Reshaping a minibinder against an Emticicia monooxygenase

The chemical problem at this site on the antibiotic biosynthesis monooxygenase from Emticicia was one of mixed character. Arginines and lysines, which are costly to take out of water, lay alongside prolines, valines and a methionine, on a surface assembled from helices, a loop and a strand. An 86-residue minibinder had to accommodate all of this at once. The structures and binding effects described here were all computed, and experiments would be needed to confirm them.

Target sequence: MKIFLLLTGLLCFQQLAFSQNKVLEIVTIEIKEGTNKDFEDAITKAKAVISKAKGFISYEAKHCIEQENKYVFLIYWESVEAHMKGFRESDLYKEYRSFLAPFFKTPPVVQHFN

Starting binder: GMTLLERLQEAMRRFYEYVTTDPDKAKKYYFKALRIMKRMERNGVKFMADSPATLQAYNQFFNIKDFLEDKFPDEDFDEDGEEDEE

In silico complex, binder last:
């Protein structure tokens, strides 16, 4: 009984600490005019690739209501290192970028939040 | 004066100002950013470890570099022909 309660409490503490360590990557993207539908199709393919990355948690893409050619990606990672060292230096990143890069009007802007 | 990090951030801001309207000018700001990053590295800066601000600058710089390599695949963005004088 007491040992079980201690293990349960430890697991809850570990889950809370892990949750506090995850990071949100926000990517702001401007695309070339007239390419929205093709870009959105490319997002589906790119999502399948990034989902294989170590430390990847989740991915959303949002289209800006006020600015037709502006999107944001909301990508959760276990750590900044998983994104910046693990993923960005991998063959998965090269494949991921190959689907999306043709649409970029300007370089994406990337920030991390916790 | 401005710190090296602030100069790096300003160079990248100027890159975005020109990237769609004057790509040759934007490239000059990219190479300015590259020279500043090399100088910061020589000064012992660990971009991924020192601070959130140096991490953000590192990430943005390489997004800019990736964009230029994709847009101008026959050009070299790894080395600046102009040396940064001490």
């Amino acid at each position: 009984m007491k040992i079980f309660l201690l293990l349960t409490g430890l697991l809850c503490f570990q889950q809370l600490a892990f949750s506090q360590n995850k990071v949100l990557e926000i990517v702001t993207i401007e695309i070339k005019e007239g390419t929205n539908k093709d870009f959105e199709d490319a997002i589906t393919k790119a999502k399948a690739v990034i989902s294989k990355a170590k430390g990847f948690i989740s991915y959303e893409a949002k289209h800006c209501i006020e600015q037709e050619n502006k999107y944001v990606f909301l990508i959760y990672w276990e750590s900044v290192e998983a994104h910046m060292k693990g993923f960005r230096e991998s063959d998965l990143y090269k494949e991921y970028r190959s689907f999306l890069a043709p649409f970029f009007k300007t370089p994406p802007v990337v920030q991390h939040f916790n | 004066g401005m710190t090296l990090l602030e100069r790096l951030q300003e160079a990248m801001r100027r890159f975005y100002e020109y990237v769609t309207t004057d790509p040759d000018k934007a490239k000059k700001y990219y190479f300015k950013a590259l020279r500043i990053m090399k100088r910061m590295e020589r000064n012992g800066v660990k971009f991924m470890a020192d601070s959130p601000a140096t991490l953000q600058a590192y990430n943005q710089f390489f997004n800019i570099k990736d964009f230029l390599e994709d847009k101008f695949p026959d050009e070299d963005f790894d080395e600046d022909g102009e040396e940064d004088e001490e």

In the starting model, the binder's third helix ran past target Val80 and Met84, across Arg88 and Arg97, and along the loop from Phe104 to Pro108. Its first helix also reached that loop. Each candidate was built on the current lead, the best design up to that point, and compared with it.

The first candidate, p.Asn63Glu in the third helix, scored level with the starting design. Binder Asn63 had hydrogen-bonded to target Arg88, and glutamate turned this into a salt bridge while also resting against target Val110. Elsewhere, binder Tyr16 lost contacts with the target Pro107 backbone and Val109, and binder Leu55 left target Val80. Those losses may have offset the new charge pair, and the swap was not kept.

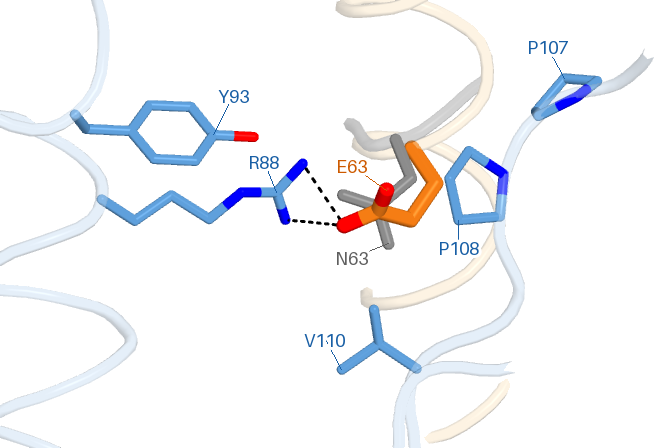
The p.Asn63Glu swap, with the old side chain in gray, the new one in orange, and target residues including Arg88 and Val110 in blue. Here and below, any dashes link polar atoms that lie close in one sampled model; a bond that most other predictions lack is treated as absent in the text.

Combining p.Thr20Asn in the first helix with p.Asn63Ala was predicted to be harmless, though no improvement. Binder residue 20 exchanged its packing against target Lys105 for a hydrogen bond to that residue's backbone. Ala63 only grazed the target, and binder positions 63 and 59 both lost their hydrogen bonds to target Arg88. Perhaps those bonds were worth little, or the new one compensated. The starting design remained the current lead.

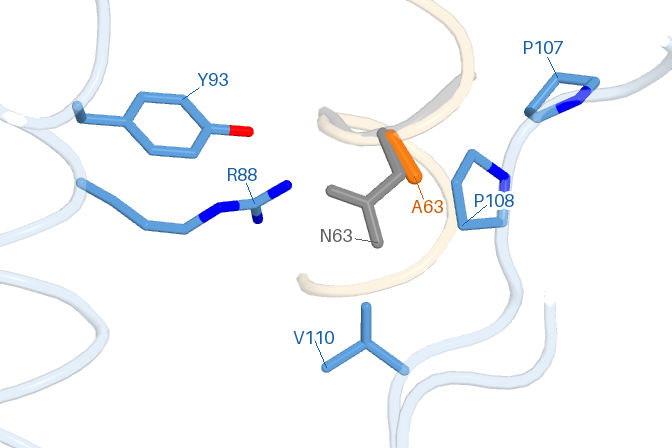
The p.Asn63Ala swap near target Arg88, Pro107 and Pro108.

With p.Phe62Leu, in the third helix, the design became more likely to bind, by the model. The phenylalanine had hardly reached target Arg88, whereas leucine settled against it. An arginine offers nonpolar surface as well as charge, and the smaller, branched side chain probably fitted it more comfortably than a rigid ring. The gain came despite the loss of the hydrogen bond from binder Asn59 to the same arginine, and this candidate became the current lead.

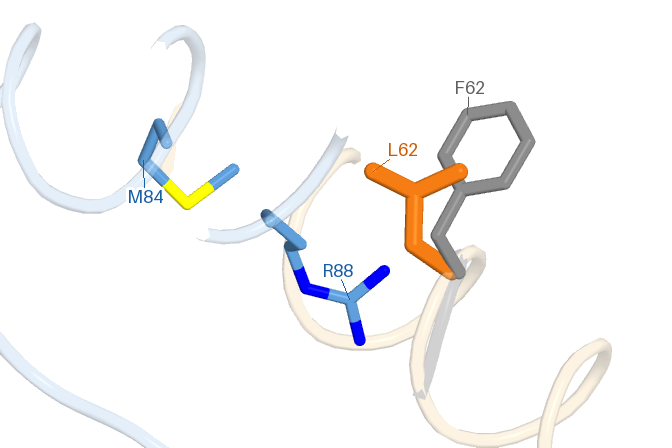
The p.Phe62Leu swap beside target Met84 and Arg88.

The next candidate paired p.Asn63Glu with p.Asp70Phe, farther along the same helix, and scored above the current lead. Binder Glu63 replaced hydrogen bonds to target Arg88 and the Pro108 backbone with salt bridges to Arg88 and Arg97, and lay against Pro108 and Val110. Binder Phe70 gave up the aspartate's salt bridge to target Arg97 and covered Ala101 and Pro102, a nonpolar patch well suited to a ring. The backbone of binder Leu62 also gained a hydrogen bond to target Arg88, while some packing elsewhere disappeared. Glu63 alone had been neutral in the starting design, but Phe70 was never introduced alone, so the two may have cooperated. Both were carried forward.

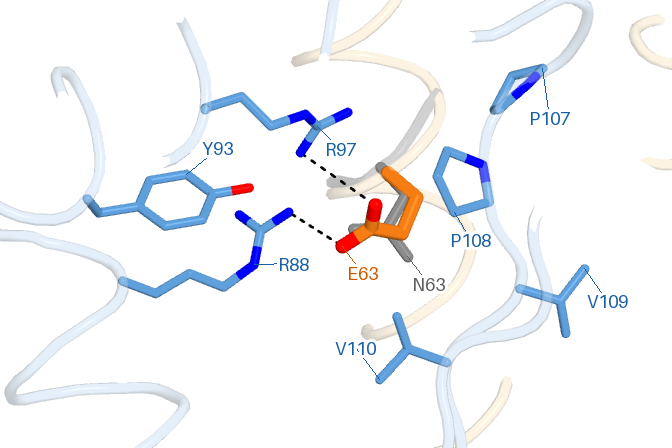
The p.Asn63Glu swap among target Arg88, Arg97, Pro108 and Val110.

In the second helix, p.Lys25Met left the prediction essentially unchanged. Neither lysine nor methionine made a lasting contact with the target, so removing this charge presumably altered little at the interface. The current lead kept its lysine.

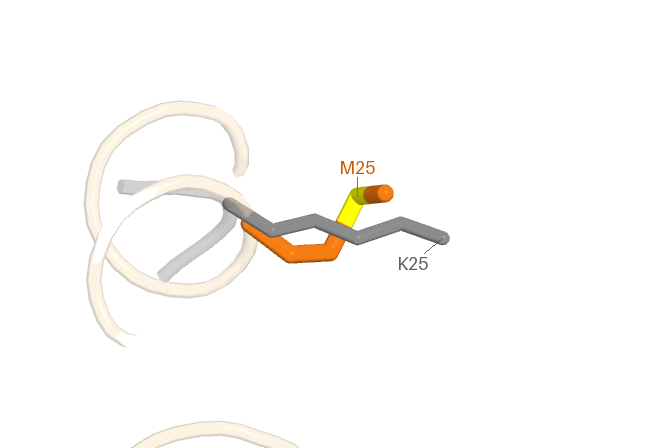
The p.Lys25Met swap, with no target residue near enough to draw.

Back in the third helix, p.Ile64Leu scored about the same as the current lead. Both isomers leaned on target Pro107, and binder Val19 picked up a contact with that proline too. The position seemed indifferent to where its side chain branched, and isoleucine stayed.

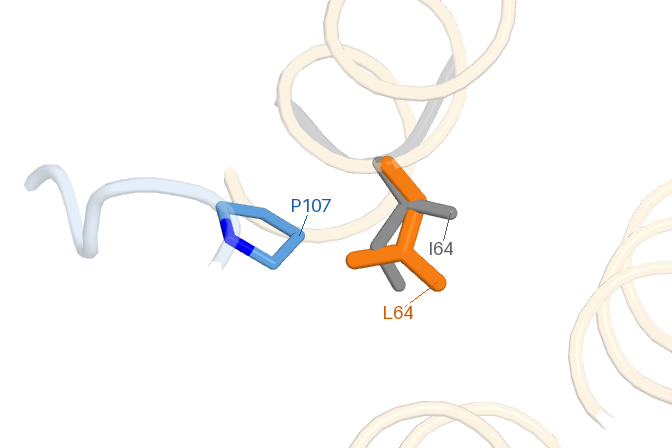
The p.Ile64Leu swap next to target Pro107.

Together, p.Tyr16Asn in the first helix and p.Met48Ile in a binder loop were predicted to be helpful. Binder Tyr16 had touched target Pro107, but asparagine found no regular partner. Binder Ile48 occupied the methionine's place against target Met84 and Lys85. The new contacts appeared elsewhere, with binder Leu55 meeting target Val80 and binder Asn59 meeting target Val110. A smaller residue at 16 or a less flexible one at 48 may have let the third helix seat better, although their effects were not separated. Both swaps entered the current lead.

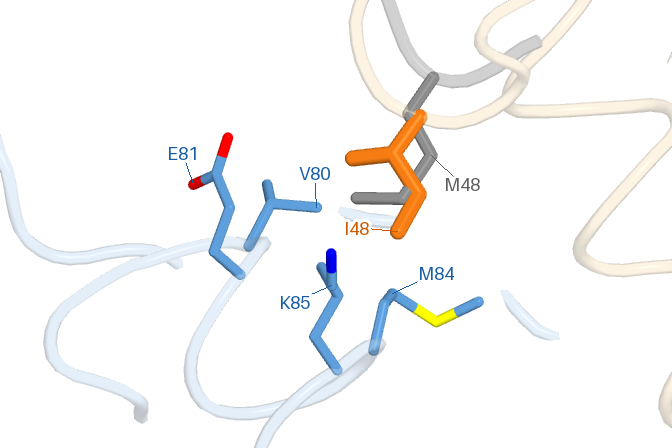
The p.Met48Ile swap facing target Val80, Glu81, Met84 and Lys85.

A candidate carrying p.Ile48Glu and p.Leu62His was less likely to bind, by the model. Binder Glu48 let go of target Met84 and Lys85, and binder His62 only brushed target Arg88. Binder Leu55 also lost target Val80, and binder Asn59 lost both its packing against target Val110 and its hydrogen bond to that residue's backbone. Each swap put a polar group where a hydrocarbon had fitted, so either could have been responsible. Neither was kept.

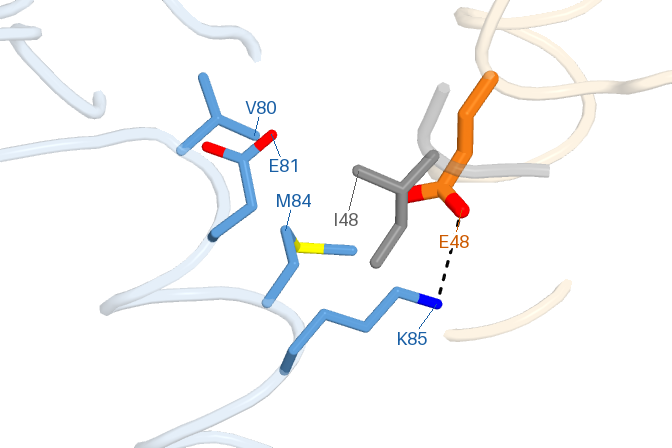
The p.Ile48Glu swap with target Val80, Glu81, Met84 and Lys85.

The single swap p.Leu55Val, in the third helix, scored far below the current lead. Leucine had rested on target Val80, which valine, shorter by a carbon, could scarcely reach. Binder Asn59 gained a contact with target Met84 but lost its hydrogen bond to the Val110 backbone. Reach probably mattered here, and valine's poorer fit to helical geometry may have added to the cost. Leu55 was retained.

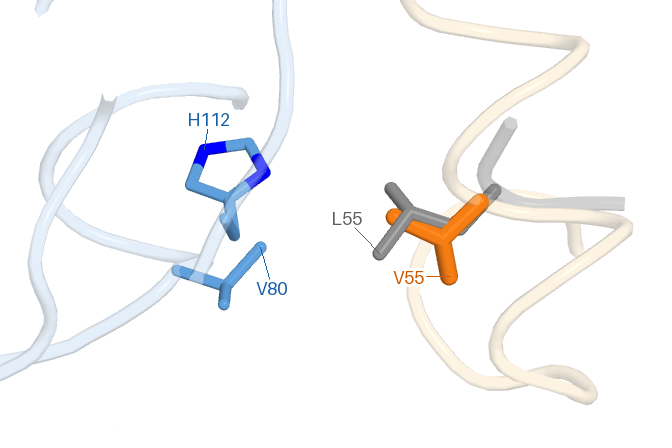
The p.Leu55Val swap near target Val80 and His112.

Introducing p.Glu63Tyr and p.Asp66Tyr into the third helix was predicted to be very harmful. In the current lead, both binder acids formed salt bridges with target Arg88, and Asp66 also paired with target Arg97 and hydrogen-bonded to Tyr93. The variant could not be placed reliably on the target, so nothing could be said of the tyrosines' contacts. Bulky, neutral rings plausibly removed the charge complementarity and crowded the site. The candidate was dropped.

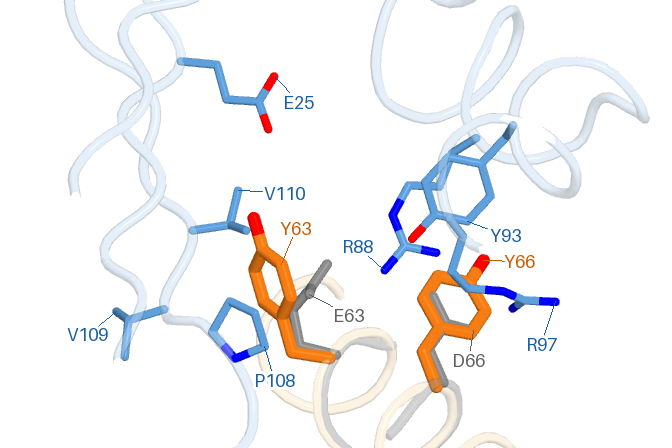
The p.Glu63Tyr and p.Asp66Tyr swaps, superimposed on the earlier design's pose, near target Arg88, Tyr93 and Arg97.

The pairing of p.Leu55Ala with p.Phe70Trp made the design much less likely to bind, by the model. Binder Trp70 still covered target Ala101 and Pro102, but binder Ala55 lost target Val80 and only skimmed Met84. The hydrogen bond from binder Asn59 to the target Val110 backbone vanished again, and binder Glu63 lost touch with target Pro108. The resemblance to the valine result suggested that shortening residue 55 was costly, though it did not clear the tryptophan. Both swaps were discarded.

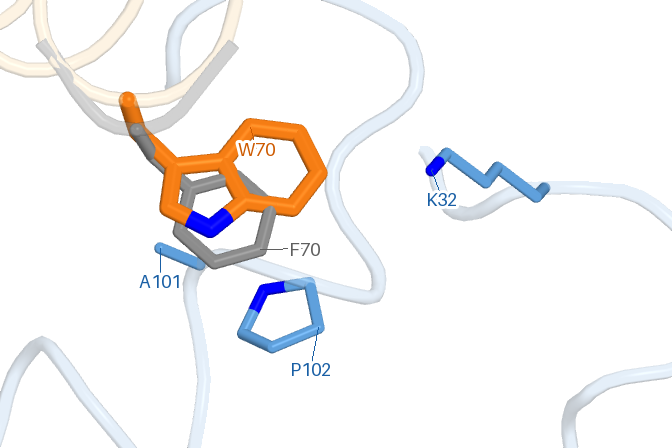
The p.Phe70Trp swap with target Lys32, Ala101 and Pro102.

At the binder's C-terminus, p.Glu86Asp was predicted to be harmless. It preserved the charge of a residue that had no persistent contact with the target in either form, and with nothing gained, the current lead stood.

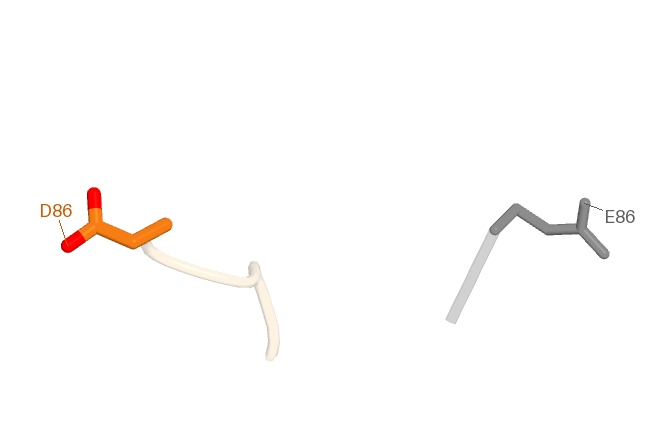
The p.Glu86Asp swap, with the old binder superimposed on the new pose and no target residue close enough to show.

With p.Phe15Leu in the first helix and p.Phe67Thr in the third, the design scored far below the current lead. Binder Phe67 had spanned target Phe104, Lys105, Thr106 and Pro107, whereas threonine reached only Pro107. Binder Leu15 lost that proline, and binder Phe70 came away from target Ala101 and Pro102. Broad aromatic rings probably covered this loop better than the smaller replacements could. A new contact from binder Leu68 to target Pro107 apparently could not compensate, and neither swap was kept.

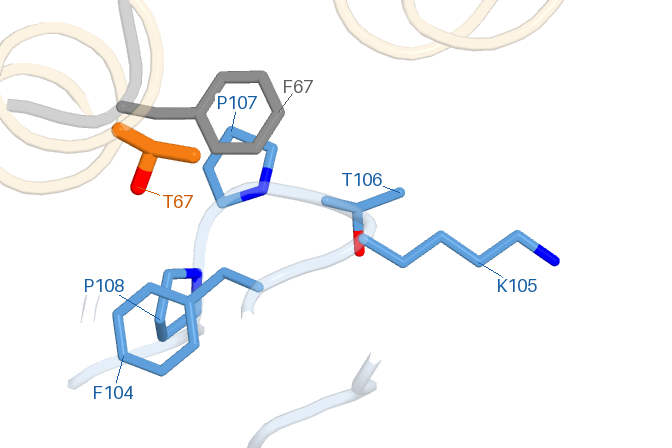
The p.Phe67Thr swap beside target Phe104, Lys105, Thr106 and Pro107.

The swaps p.Glu10Asp and p.Glu41Lys, in the first and second helices, together scored on a par with the current lead. Neither position consistently engaged the target before or after, which probably explained why even a charge reversal went unnoticed. They were not adopted.

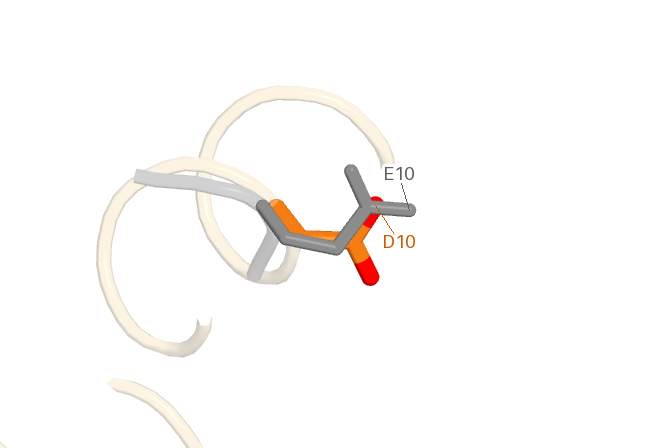
The p.Glu10Asp swap, with no target residue within drawing range.

Changing adjacent third-helix residues with p.Tyr58His and p.Asn59Ser left the design about as likely to bind, by the model. Histidine kept a ring against target Met84. Serine stayed in touch with target Val110 but lacked the asparagine's hydrogen bond to its backbone. That bond therefore looked dispensable, at least here, and its loss alone seemed unlikely to explain the large penalties seen when binder Leu55 was shortened. The current lead was unchanged.

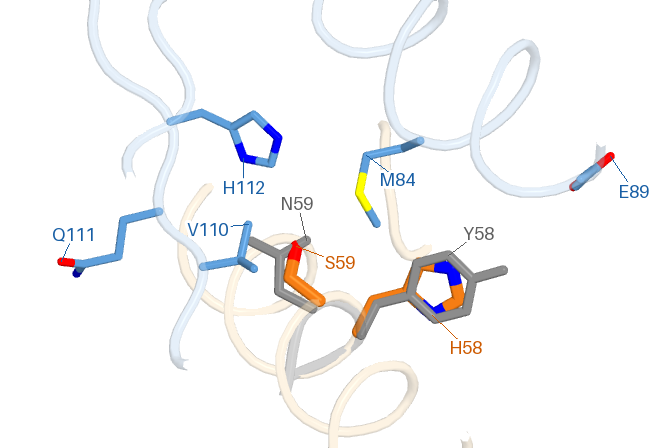
The p.Tyr58His and p.Asn59Ser swaps near target Met84 and Val110.

The combination of p.Leu62Phe and p.Asp66Phe was predicted to be strongly harmful. Binder Phe62 still met target Arg88, and binder Phe66 lay against target Tyr93 and Arg97, but the aspartate's salt bridges and hydrogen bond were gone, along with contacts at target Val80, Lys85 and Val110. Phenylalanine at 62 had already fared worse than leucine, so both swaps may have contributed. The current lead stood.

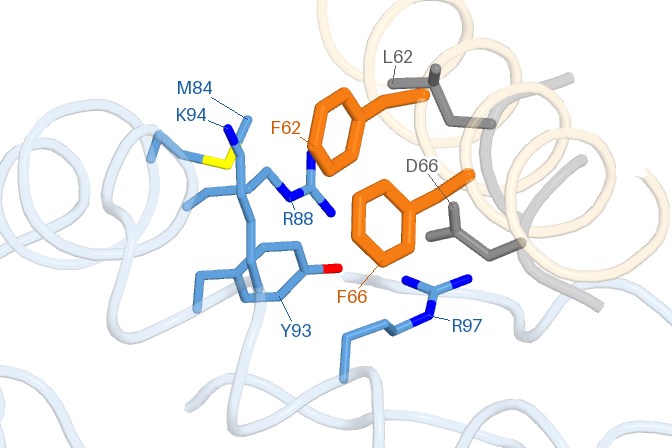
The p.Leu62Phe and p.Asp66Phe swaps among target Arg88, Tyr93 and Arg97.

A candidate with p.Phe15Ile and p.Ile64Tyr scored level with the current lead and was not adopted. Binder Ile15 lost target Pro107, while binder Tyr64 maintained the isoleucine's contact with that proline. Unless the tyrosine compensated, binder Phe15 contributed little, which pointed toward binder Phe67 as the more serious loss when those two phenylalanines were replaced together.

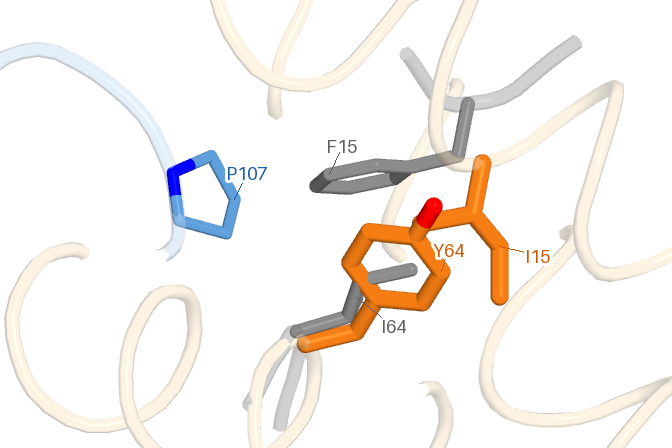
The p.Phe15Ile and p.Ile64Tyr swaps around target Pro107.

With p.Asp66Ser and p.Phe67Asn, the design was far less likely to bind, by the model. Binder Ser66 touched target Arg97 without reproducing the aspartate's polar network, and binder Asn67 lost the target loop. Binder Leu55, Glu63 and Ile64 also shed contacts while others formed elsewhere, suggesting a shifted interface. Neither swap was retained.

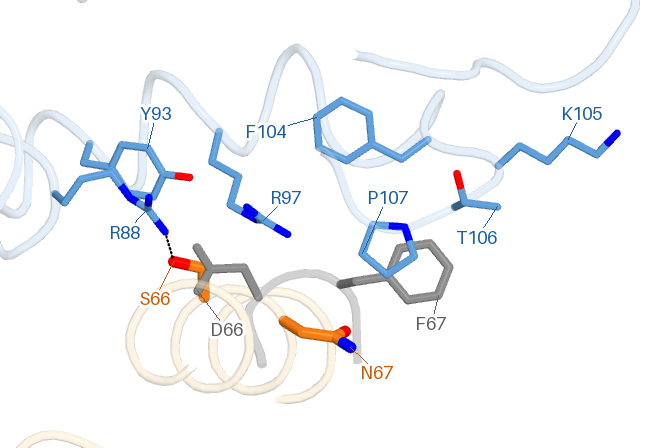
The p.Asp66Ser and p.Phe67Asn swaps with target Arg88, Tyr93, Arg97 and Phe104 to Pro107.

The best design overall carried p.Tyr16Asn, p.Met48Ile, p.Phe62Leu, p.Asn63Glu and p.Asp70Phe. It scored far above the start, with a confidently predicted interface.

Final binder: GMTLLERLQEAMRRFNEYVTTDPDKAKKYYFKALRIMKRMERNGVKFIADSPATLQAYNQFLEIKDFLEFKFPDEDFDEDGEEDEE

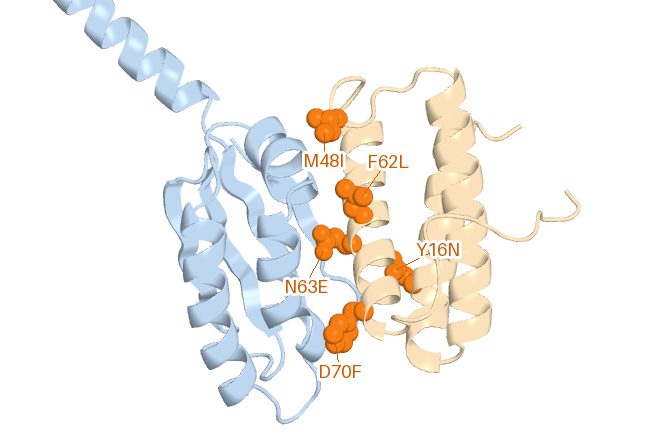
The whole final complex, with the target in pale blue, the binder in pale orange and the changed side chains as orange spheres.

The predictions favored an interface carried by the binder's third helix, with acids at 63 and 66 facing the target's Arg88, Tyr93 and Arg97 cluster. Around them they favored nonpolar binder side chains: Leu55 reaching target Val80, Leu62 against target Arg88, Phe67 across the target loop, Phe70 over target Ala101 and Pro102, and Ile48, from a binder loop, against target Met84 and Lys85. They argued against shortening Leu55 and, on the evidence of paired swaps, against removing the charge at 66, making 48 and 62 polar, or putting a small polar residue at 67.